User: The target is a nucleotide pyrophosphohydrolase from unclassified Candidatus Saccharibacteria.

Target sequence: MSDVTDLQKRAMLLRERYNEINDRNGYARWNGQDYTSGLVGDVGDLIKIVMAKENKRSGSDIDDKLRHELGDILWSLFVIAETYNINLEQAFYQTMQELEQRLAA

Starting antibody Fv, with heavy (HC) and light (LC) chains each numbered sequentially: VH: QVQLVESGGGLVKPGGSLRLSCAASGFKIRKAPSSWVRQAPGKGLEWVGRINPQPAGSTTDYAAPVKGRFTFSRDDSKNTLYLQMSSLKTEDTALYYCTTPVASPDYYGDDEIYWGQGTLVTVSS VL: DIQMTQSPSSLSASVGDRVTITCRASQSIGSYLNWYQQKPGKAPKFLIYAASKLAGGVPSRFRGSGSGTDFTLTISSLQPEDFATYYCQQLYSRLRTFGQGTKVEIK

Co-folded model of the target and the binder:
């Protein structure tokens, strides 16, 4: 199993933890639209962190927030991909191959 | 570490307004459902309402005694919940808690329902 | 709204006693019931979820049981740190409600 495919599989273990928390607290499990909406929020957080880093000196707190936010975004992409039966590594390679062919033409 | 800290309580006259804050750390408040619970002095716990996470639409639910007078909101850039109270009555006098279920950041750790220490609202002539 | 009625309102007990607290819902709530412990001057502490499952770090002397409308919290051997007020909460309805509380006092 490749590193990326392994990470996508691991992301689903955490999603199951969130499903269990929602179940026991009487909340609906999140669907693909909810995860996609959450990704938009994650990107919003990322923009603010990047603006703070560009406008202020970096520090361990801002750098830690940036690392964490990029991790959250990647996790959200893996969850969305899995929800719709997309292997994200394969999708990335296929997309790159198509773009590279167009540029070589 | 997960922590919730309420603030903004104080003394206010009936009919007045007050805004409470709940500052979260150690997790993203945007992604968690959060509730407000109050406790009148010497009395039991009373659920006030909830704000759902942003991925689920940030919808709100209010207990009947406060519906139309209380408004929940969230400022995700400050990782903070707000409770705007208006048309306050003496029966709103209570210690106000925010509370949130949070998944453990450790893969093998235990999940928990976190509570702040509360902020006191006194509504008195 | 779903009303939650706890019994008794208070009780006195000694260290080592078996303590039983009941909680009754005005309609069936399945197993959507939490228990909380609250000591004076402190925020409530999450104790039991899904009627019977212990929260992390909760001693095994605590036991929850029941489903539908009738629920029980049992402390098999009361310890000094267990003197507190206990609340049930239903999570079946979108509008959550607590029981009125049961105060467990030292005899």
């Amino acid at each position: 199993m490749s590193d990326v495919t392994d990470l996508q599989k691991r992301a689903m273990l955490l999603r199951e933890r969130y499903n269990e928390i929602n179940d026991r607290n009487g909340y609906a499990r999140w669907n693909g639209q909810d995860y996609t909406s959450g990704l938009v929020g994650d990107v919003g957080d990322l923009i603010k962190i990047v603006m703070a880093k560009e406008n202020k000196r970096s520090g361990s707190d801002i750098d830690d927030k940036l690392r964490h936010e990029l991790g959250d975004i990647l996790w959200s992409l893996f969850v969305i991909a899995e929800t719709y039966n997309i292997n994200l590594e394969q999708a990335f390679y296929q997309t790159m191959q198509e773009l590279e062919q167009r540029l070589a033409a | 570490q997960v922590q919730l800290v309420e603030s903004g309580g104080g003394l206010v006259k009936p009919g007045g307004s007050l805004r409470l804050s709940c500052a979260a750390s150690g997790f993203k408040i945007r992604k968690a459902p959060s509730s407000w619970v109050r406790q009148a002095p010497g009395k039991g716990l009373e659920w006030v309402g909830r704000i759902n996470p942003q991925p689920a639409g940030s919808t709100t639910d209010y207990a009947a005694p406060v519906k139309g007078r209380f408004t929940f909101s969230r400022d995700d850039s400050k990782n903070t919940l707000y409770l705007q109270m208006s048309s306050l009555k003496t029966e709103d006098t209570a210690l106000y808690y925010c509370t949130t279920p949070v998944a453990s950041p450790d893969y093998y750790g235990d999940d928990e329902i976190y509570w702040g220490q509360g902020t006191l609202v006194t509504v008195s002539s | 709204d779903i009303q939650m009625t706890q019994s008794p309102s208070s009780l006195s007990a000694s260290v080592g006693d078996r303590v039983t607290i009941t909680c009754r819902a005005s309609q069936s709530i399945g197993s959507y019931l939490n228990w909380y412990q609250q000591k004076p001057g402190k925020a409530p502490k999450f104790l039991i979820y899904a009627a019977s499952k212990l929260a992390g770090g909760v001693p095994s002397r605590f036991r929850g049981s029941g489903s539908g409308t009738d629920f029980t919290l049992t402390i098999s051997s009361l310890q000094p740190e267990d003197f507190a007020t206990y609340y049930c909460q239903q999570l079946y309805s979108r509008l959550r409600t607590f029981g009125q509380g049961t105060k467990v006092e030292i005899k």

Model: All structures and binding effects here are computed estimates, untested by experiment.

User: HC Ala103 grazes target Tyr18 and Ile21, while HC Glu112 makes no steady contact. Does HC Ala103Leu/Glu112Ala tighten or loosen the modelled complex?

Model: Neither, so the starting design remains the current lead. Leucine packs against target Arg17, Tyr18 and Ile21, and alanine stays out of contact. Packing lost elsewhere, including HC Asp111 against target Ile21, may cancel the gain.

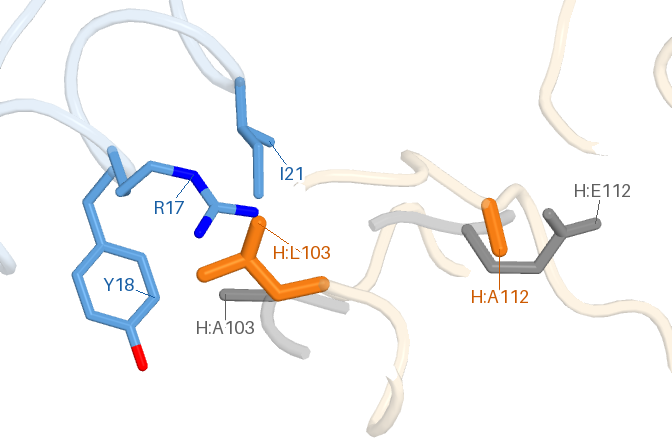
HC Ala103Leu/Glu112Ala near target Arg17, Tyr18 and Ile21, with old side chains gray, new ones orange and target residues blue. Here and below, any dashes link polar atoms that lie close in one sampled model; the text goes by what most predictions agree on, which may be fewer bonds.

User: HC Asn52 only brushes target Tyr27. With HC Asn52Leu, is the binder predicted to attach better?

Model: Yes, and this mutant becomes the current lead. Leucine packs against target Tyr27, as LC Arg96 now does too. A nonpolar side chain probably suits the aromatic ring better than an amide.

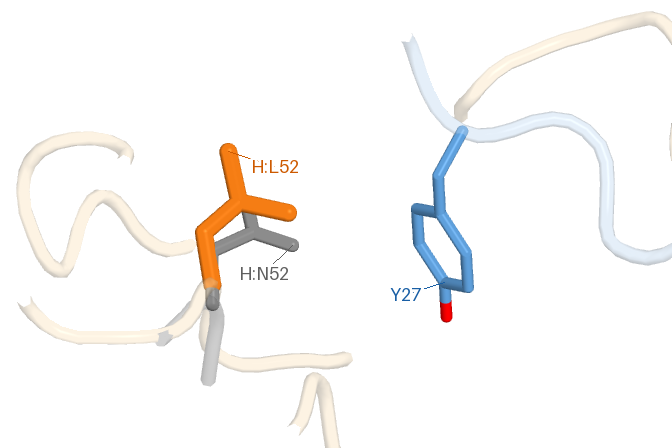
HC Asn52Leu beside target Tyr27.

User: HC Asp111 forms salt bridges with target Arg17 and Arg24 and rests against Ile21. Is HC Asp111Ile a stronger or weaker binder than the current lead?

Model: Far weaker in the prediction, with no reliable placement on the target. Isoleucine cannot pair with the arginines, so charge probably matters more here than nonpolar packing.

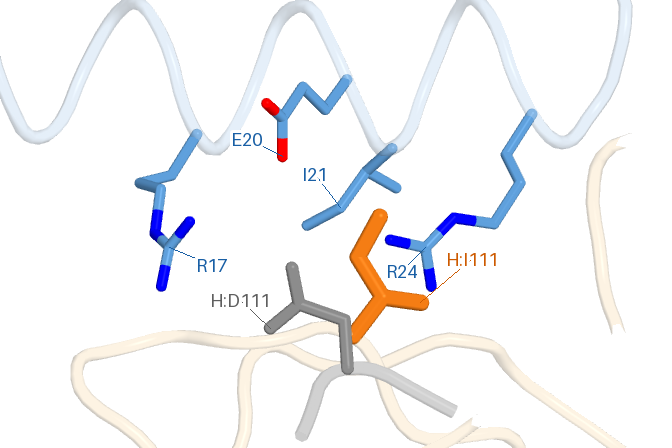
HC Asp111Ile with target Arg17, Glu20, Ile21 and Arg24.

User: HC Ser104 skims target Arg17 and LC Asn34 skims Arg24, while LC Tyr49 packs against and hydrogen-bonds to that same Arg24. What does HC Ser104Asp/LC Asn34Met/LC Tyr49Asn do to the modelled complex?

Model: It loosens it greatly. The aspartate finds no steady partner, methionine grazes target Asn25, and asparagine only brushes Arg24 and Asn25. HC Asp111 also loses its bridge to target Arg17. Losing the tyrosine is a plausible cause, though three changes are mixed.

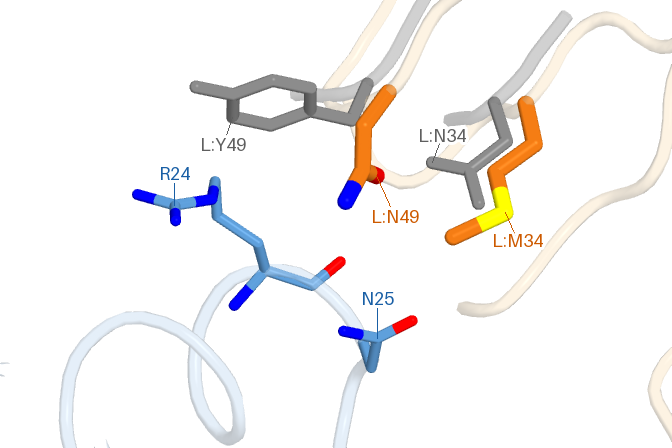
LC Tyr49Asn/Asn34Met near target Arg24 and Asn25.

User: HC Ala56 lightly touches target Trp30 and Asp34. LC Arg96 hydrogen-bonds to the target's Asn25 backbone and leans on Tyr27. Does HC Ala56Lys/LC Arg96Gln improve predicted attachment?

Model: No, it is about as before, and neither change is kept. Lysine packs against target Ala28, Trp30 and Asp34, hydrogen-bonds to the Arg29 backbone and forms a salt bridge with Asp34. Glutamine hydrogen-bonds to the Asn25 backbone and to Tyr27. LC Tyr32 slips off target Gly26, but the contacts do not really explain the tie.

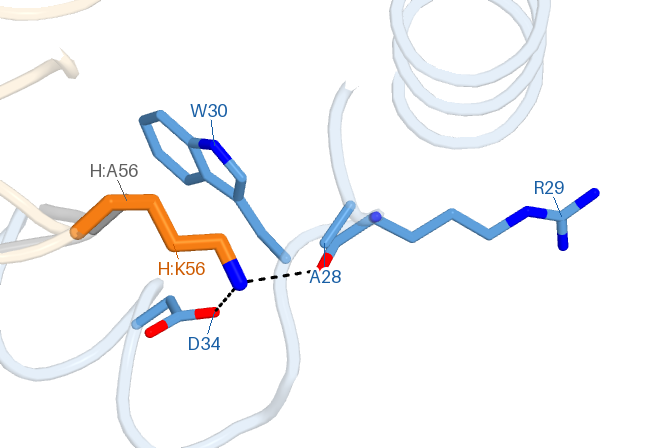
HC Ala56Lys with target Ala28, Arg29, Trp30 and Asp34.

User: LC Tyr49 holds target Arg24, and LC Leu91 packs against target Asn25. Is LC Tyr49Leu/Leu91Asp predicted to be stronger or weaker?

Model: Much weaker, with no dependable binding position. Leucine lacks tyrosine's ring and hydroxyl, and aspartate puts a charge where nonpolar packing was. Either could be responsible.

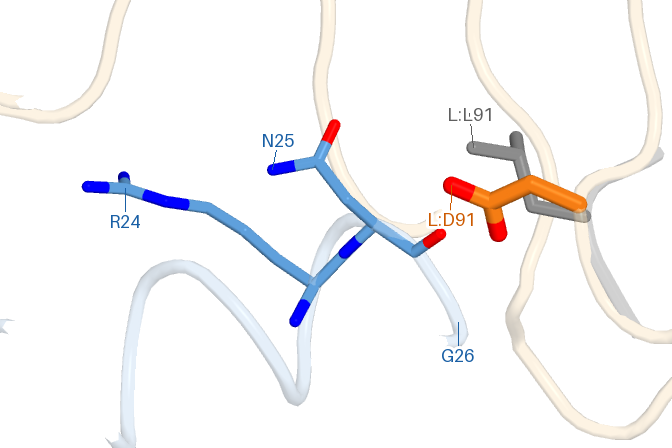
LC Leu91Asp overlaid on the earlier design's pose, with target Arg24, Asn25 and Gly26.

User: HC Pro101 also sits against target Asn25. Does HC Pro101Ala/LC Tyr49Phe, again altering target Arg24's partner, tighten or loosen the modelled complex?

Model: It loosens it sharply, leaving the binder's position uncertain. Phenylalanine keeps the ring but cannot make the hydroxyl's hydrogen bond, while alanine may let the HC loop flex. Their effects cannot be separated.

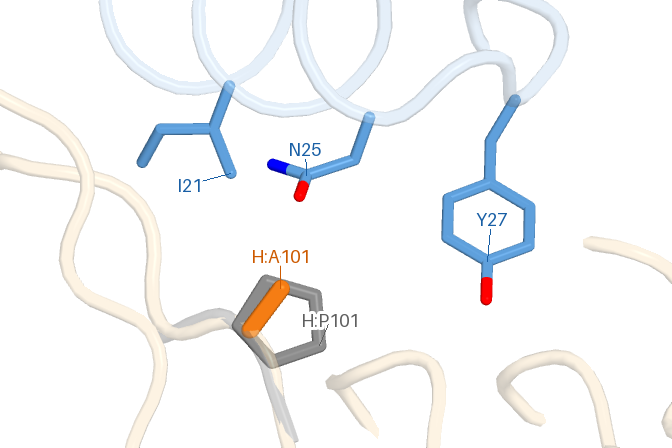
HC Pro101Ala overlaid on the earlier design's pose, with target Ile21, Asn25 and Tyr27.

User: HC Leu52 packs against target Tyr27, and HC Gln54 hydrogen-bonds to the backbone and side chain of target Ser37. Is HC Leu52Phe/Gln54Leu expected to attach better?

Model: No, far less well, and no convincing complex emerges. Leucine cannot replace glutamine's hydrogen bonds, and phenylalanine may crowd target Tyr27.

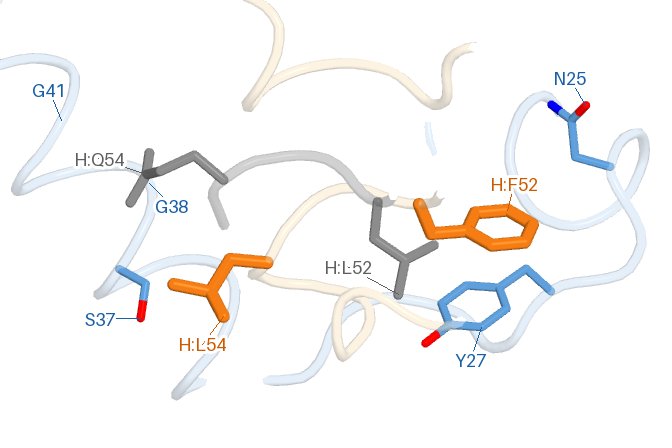
HC Gln54Leu/Leu52Phe with target Asn25, Tyr27, Ser37, Gly38 and Gly41.

User: HC Arg30 forms salt bridges with target Asp42 and Asp45, hydrogen-bonds to the Gly38 backbone and lies against Gly41. HC Ser35 grazes target Tyr27. Is HC Arg30Phe/Ser35Asn stronger or weaker?

Model: It is predicted to be far weaker, without a trustworthy pose. An uncharged ring probably suits this acidic patch poorly, though the asparagine may contribute.

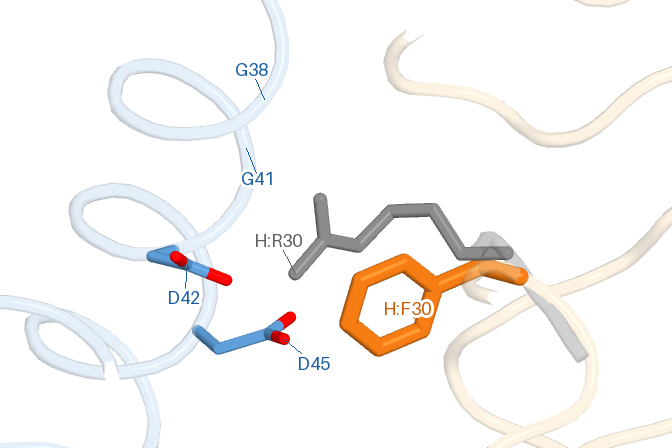
HC Arg30Phe overlaid on the earlier design's pose, with target Gly38, Gly41, Asp42 and Asp45.

User: HC Leu52 rests on target Tyr27, while HC Ser104 and Tyr107 just reach target Arg17. How does HC Leu52Asp/Ser104Asp/Tyr107Val affect the modelled complex?

Model: It loosens it. Valine's backbone hydrogen-bonds to target Arg17, but HC Asp104 only skims that arginine. HC Asp52 hardly meets target Tyr27, and LC Arg96 stops packing there too. Poorer coverage of that ring is a likely contributor.

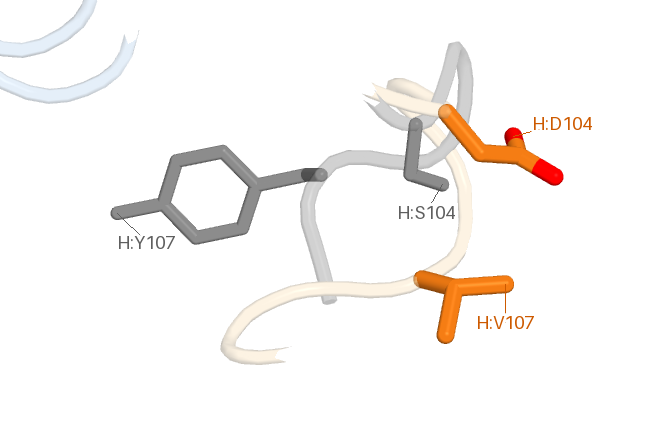
HC Tyr107Val/Ser104Asp, with the old binder overlaid on the new pose and no target residue close enough to draw.

User: HC Ala56 brushes target Trp30 and Asp34, and the HC Gly109 backbone hydrogen-bonds to target Arg17. Does HC Ala56Lys/Gly109Asp improve predicted attachment?

Model: Yes, and both changes enter the current lead. Lysine again packs against target Ala28, Trp30 and Asp34, bonding to the Arg29 backbone and pairing with Asp34's charge. The aspartate merely grazes target Arg17, and other contacts shift both ways. Lysine looks well matched, but it was also in an earlier tie, so the credit stays with the pair.

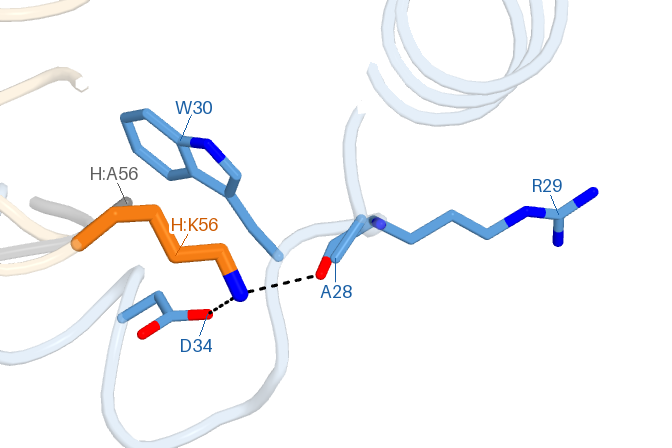
HC Ala56Lys beside target Ala28, Arg29, Trp30 and Asp34.

User: LC Tyr32 now skims target Asp23, LC Leu91 packs against target Asn25, and LC Arg96 hydrogen-bonds to the target's Asn25 and Gly26 backbones. Is LC Tyr32Arg/Leu91Ile/Arg96Gln stronger or weaker?

Model: Stronger in the model, so all three carry forward. The new arginine has no steady contact, isoleucine covers target Asn25 and Gly26, and glutamine keeps the Asn25 backbone bond. Target Tyr27 gains a hydrogen bond from HC Ser35 and packing from HC Arg50 and Pro101. Together, the changes may seat this target loop more snugly.

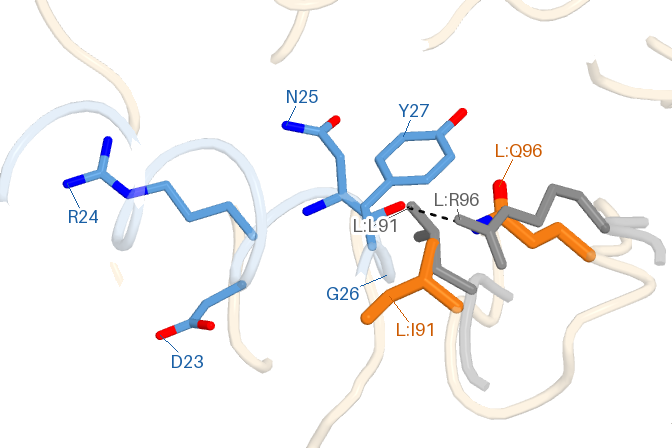
LC Leu91Ile/Arg96Gln with target Asp23, Arg24, Asn25, Gly26 and Tyr27.

User: HC Asp106 has no steady contact with the target. Does HC Asp106Glu tighten or loosen the modelled complex?

Model: Neither, and the current lead stands. Glutamate keeps the charge and also finds no partner, so its extra length apparently matters little.

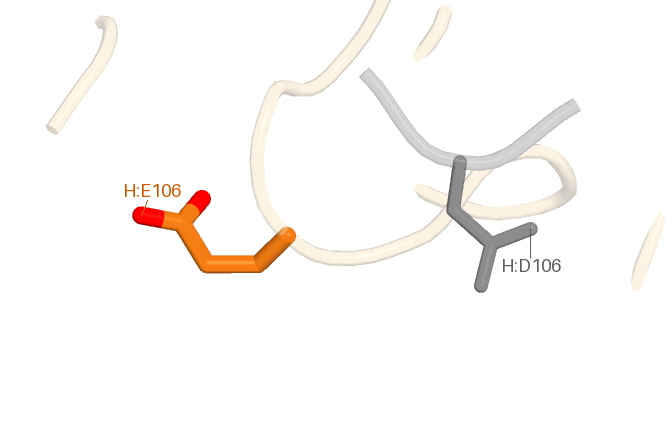
HC Asp106Glu, with the old binder overlaid on the new pose and no target residue near enough to show.

User: HC Pro55 packs against target Trp30, Asp34 and Gly38, while HC Ser104 now lacks steady contact. Is HC Pro55Phe/Ser104Asp expected to attach better?

Model: No, less well. Phenylalanine keeps those contacts and adds target Ser37, and aspartate grazes Arg17. However, HC Lys31 and Pro53 leave target Trp30, and HC Gln54 loses its bond to target Ser37. The bulky ring may displace its neighbors, although every mutant carrying HC Ser104Asp has fared worse.

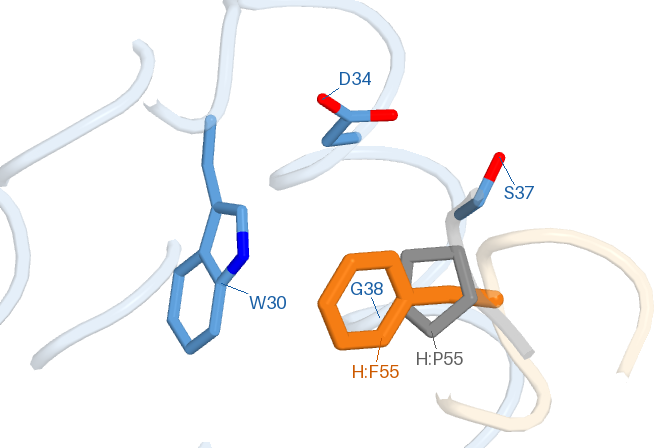
HC Pro55Phe with target Trp30, Asp34, Ser37 and Gly38.

User: HC Lys56 packs against target Ala28, Trp30 and Asp34, with a hydrogen bond to the Arg29 backbone and a salt bridge to Asp34. Is HC Lys56Tyr stronger or weaker?

Model: Far weaker by prediction, with no reliable placement. Tyrosine gives up the salt bridge, but since alanine was tolerated earlier, the ring's bulk probably hurts too.

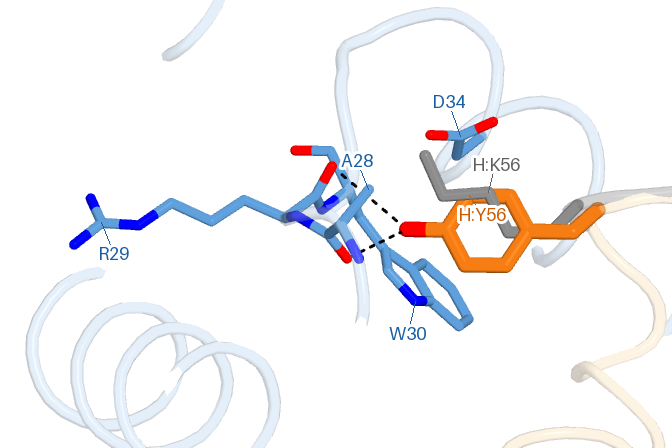
HC Lys56Tyr with target Ala28, Arg29, Trp30 and Asp34.

User: LC Tyr49 still packs against and hydrogen-bonds to target Arg24. What does LC Tyr49Asn alone do to the modelled complex?

Model: It loosens it greatly. Asparagine only brushes target Arg24 and Asn25. New contacts appear at target Tyr18 and Ile21, but LC Asn34, HC Ile113 and HC Ser35 lose theirs with target Arg24, Asn25 and Tyr27, respectively. Asparagine is probably too short to replace this framework tyrosine.

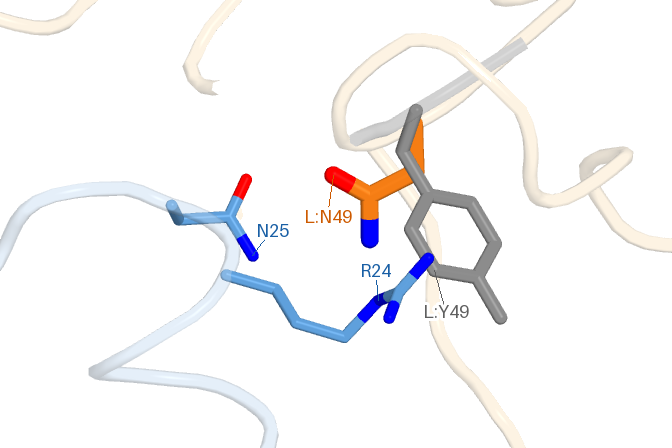
LC Tyr49Asn near target Arg24 and Asn25, with the old binder overlaid on the new pose.

User: HC Arg30 pairs with target Asp42 and Asp45, and packs against and hydrogen-bonds to Gly41. HC Lys31 pairs with target Asp42 and rests on Trp30. HC Pro101 contacts target Ile21, Asn25 and Tyr27. Does HC Arg30Thr/Lys31Arg/Pro101Leu improve predicted attachment?

Model: No, it attaches far less well. Threonine makes no steady contact. The new arginine keeps the bridge to target Asp42 and engages Gly38, while leucine retains proline's partners. Losing HC Arg30 is the likeliest cause, though both mutants replacing HC Pro101 also suffered badly.

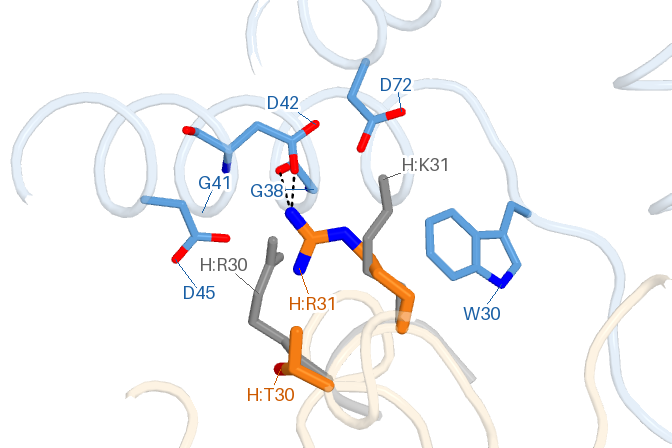
HC Lys31Arg/Arg30Thr with target Trp30, Gly38, Gly41, Asp42, Asp45 and Asp72.

User: Which design is best overall, and what does this target want?

Model: The best carries HC Asn52Leu/Ala56Lys/Gly109Asp and LC Tyr32Arg/Leu91Ile/Arg96Gln. It is predicted to bind far better than the start, with a confidently modelled interface.

Final sequence: VH: QVQLVESGGGLVKPGGSLRLSCAASGFKIRKAPSSWVRQAPGKGLEWVGRILPQPKGSTTDYAAPVKGRFTFSRDDSKNTLYLQMSSLKTEDTALYYCTTPVASPDYYDDDEIYWGQGTLVTVSS VL: DIQMTQSPSSLSASVGDRVTITCRASQSIGSRLNWYQQKPGKAPKFLIYAASKLAGGVPSRFRGSGSGTDFTLTISSLQPEDFATYYCQQIYSRLQTFGQGTKVEIK

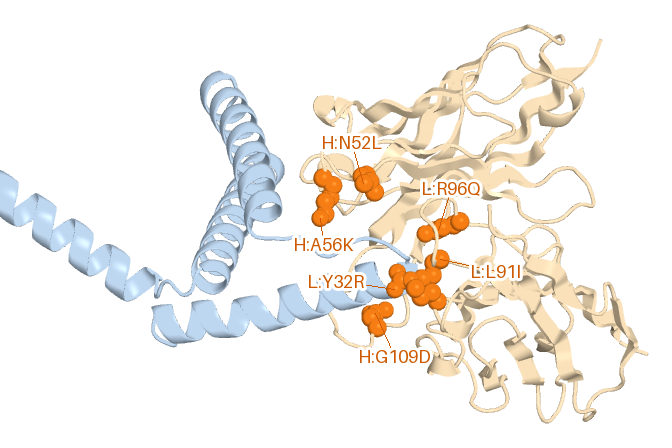
The whole final complex, with the target pale blue, the binder pale orange and side chains differing from the start as orange spheres.

The predictions favor positive side chains facing target Asp42, Asp45, Glu69 and Asp72, supplied by HC Lys28, Arg30 and Lys31. Target Arg17 and Arg24 call for nearby acids: HC Asp111 pairs with them initially, and HC Glu112 does so in the final model. Target Arg24 also favors the ring and hydroxyl of LC Tyr49.

Around target Asn25 to Tyr27, the models favor moderate nonpolar side chains at HC Leu52, HC Pro101 and LC Ile91, with hydrogen bonds from HC Ser35 and LC Gln96. Along target Trp30 to Gly38, they favor compact HC Pro53 and Pro55, polar HC Gln54, and HC Lys56 reaching target Asp34.

They argue against removing the charge at HC Arg30 or Asp111, replacing LC Tyr49, or putting an aromatic ring at HC position 56. Rings at HC positions 52 and 55, and aspartate at HC 52, HC 104 or LC 91, also look unfavorable, though these appear only alongside other changes.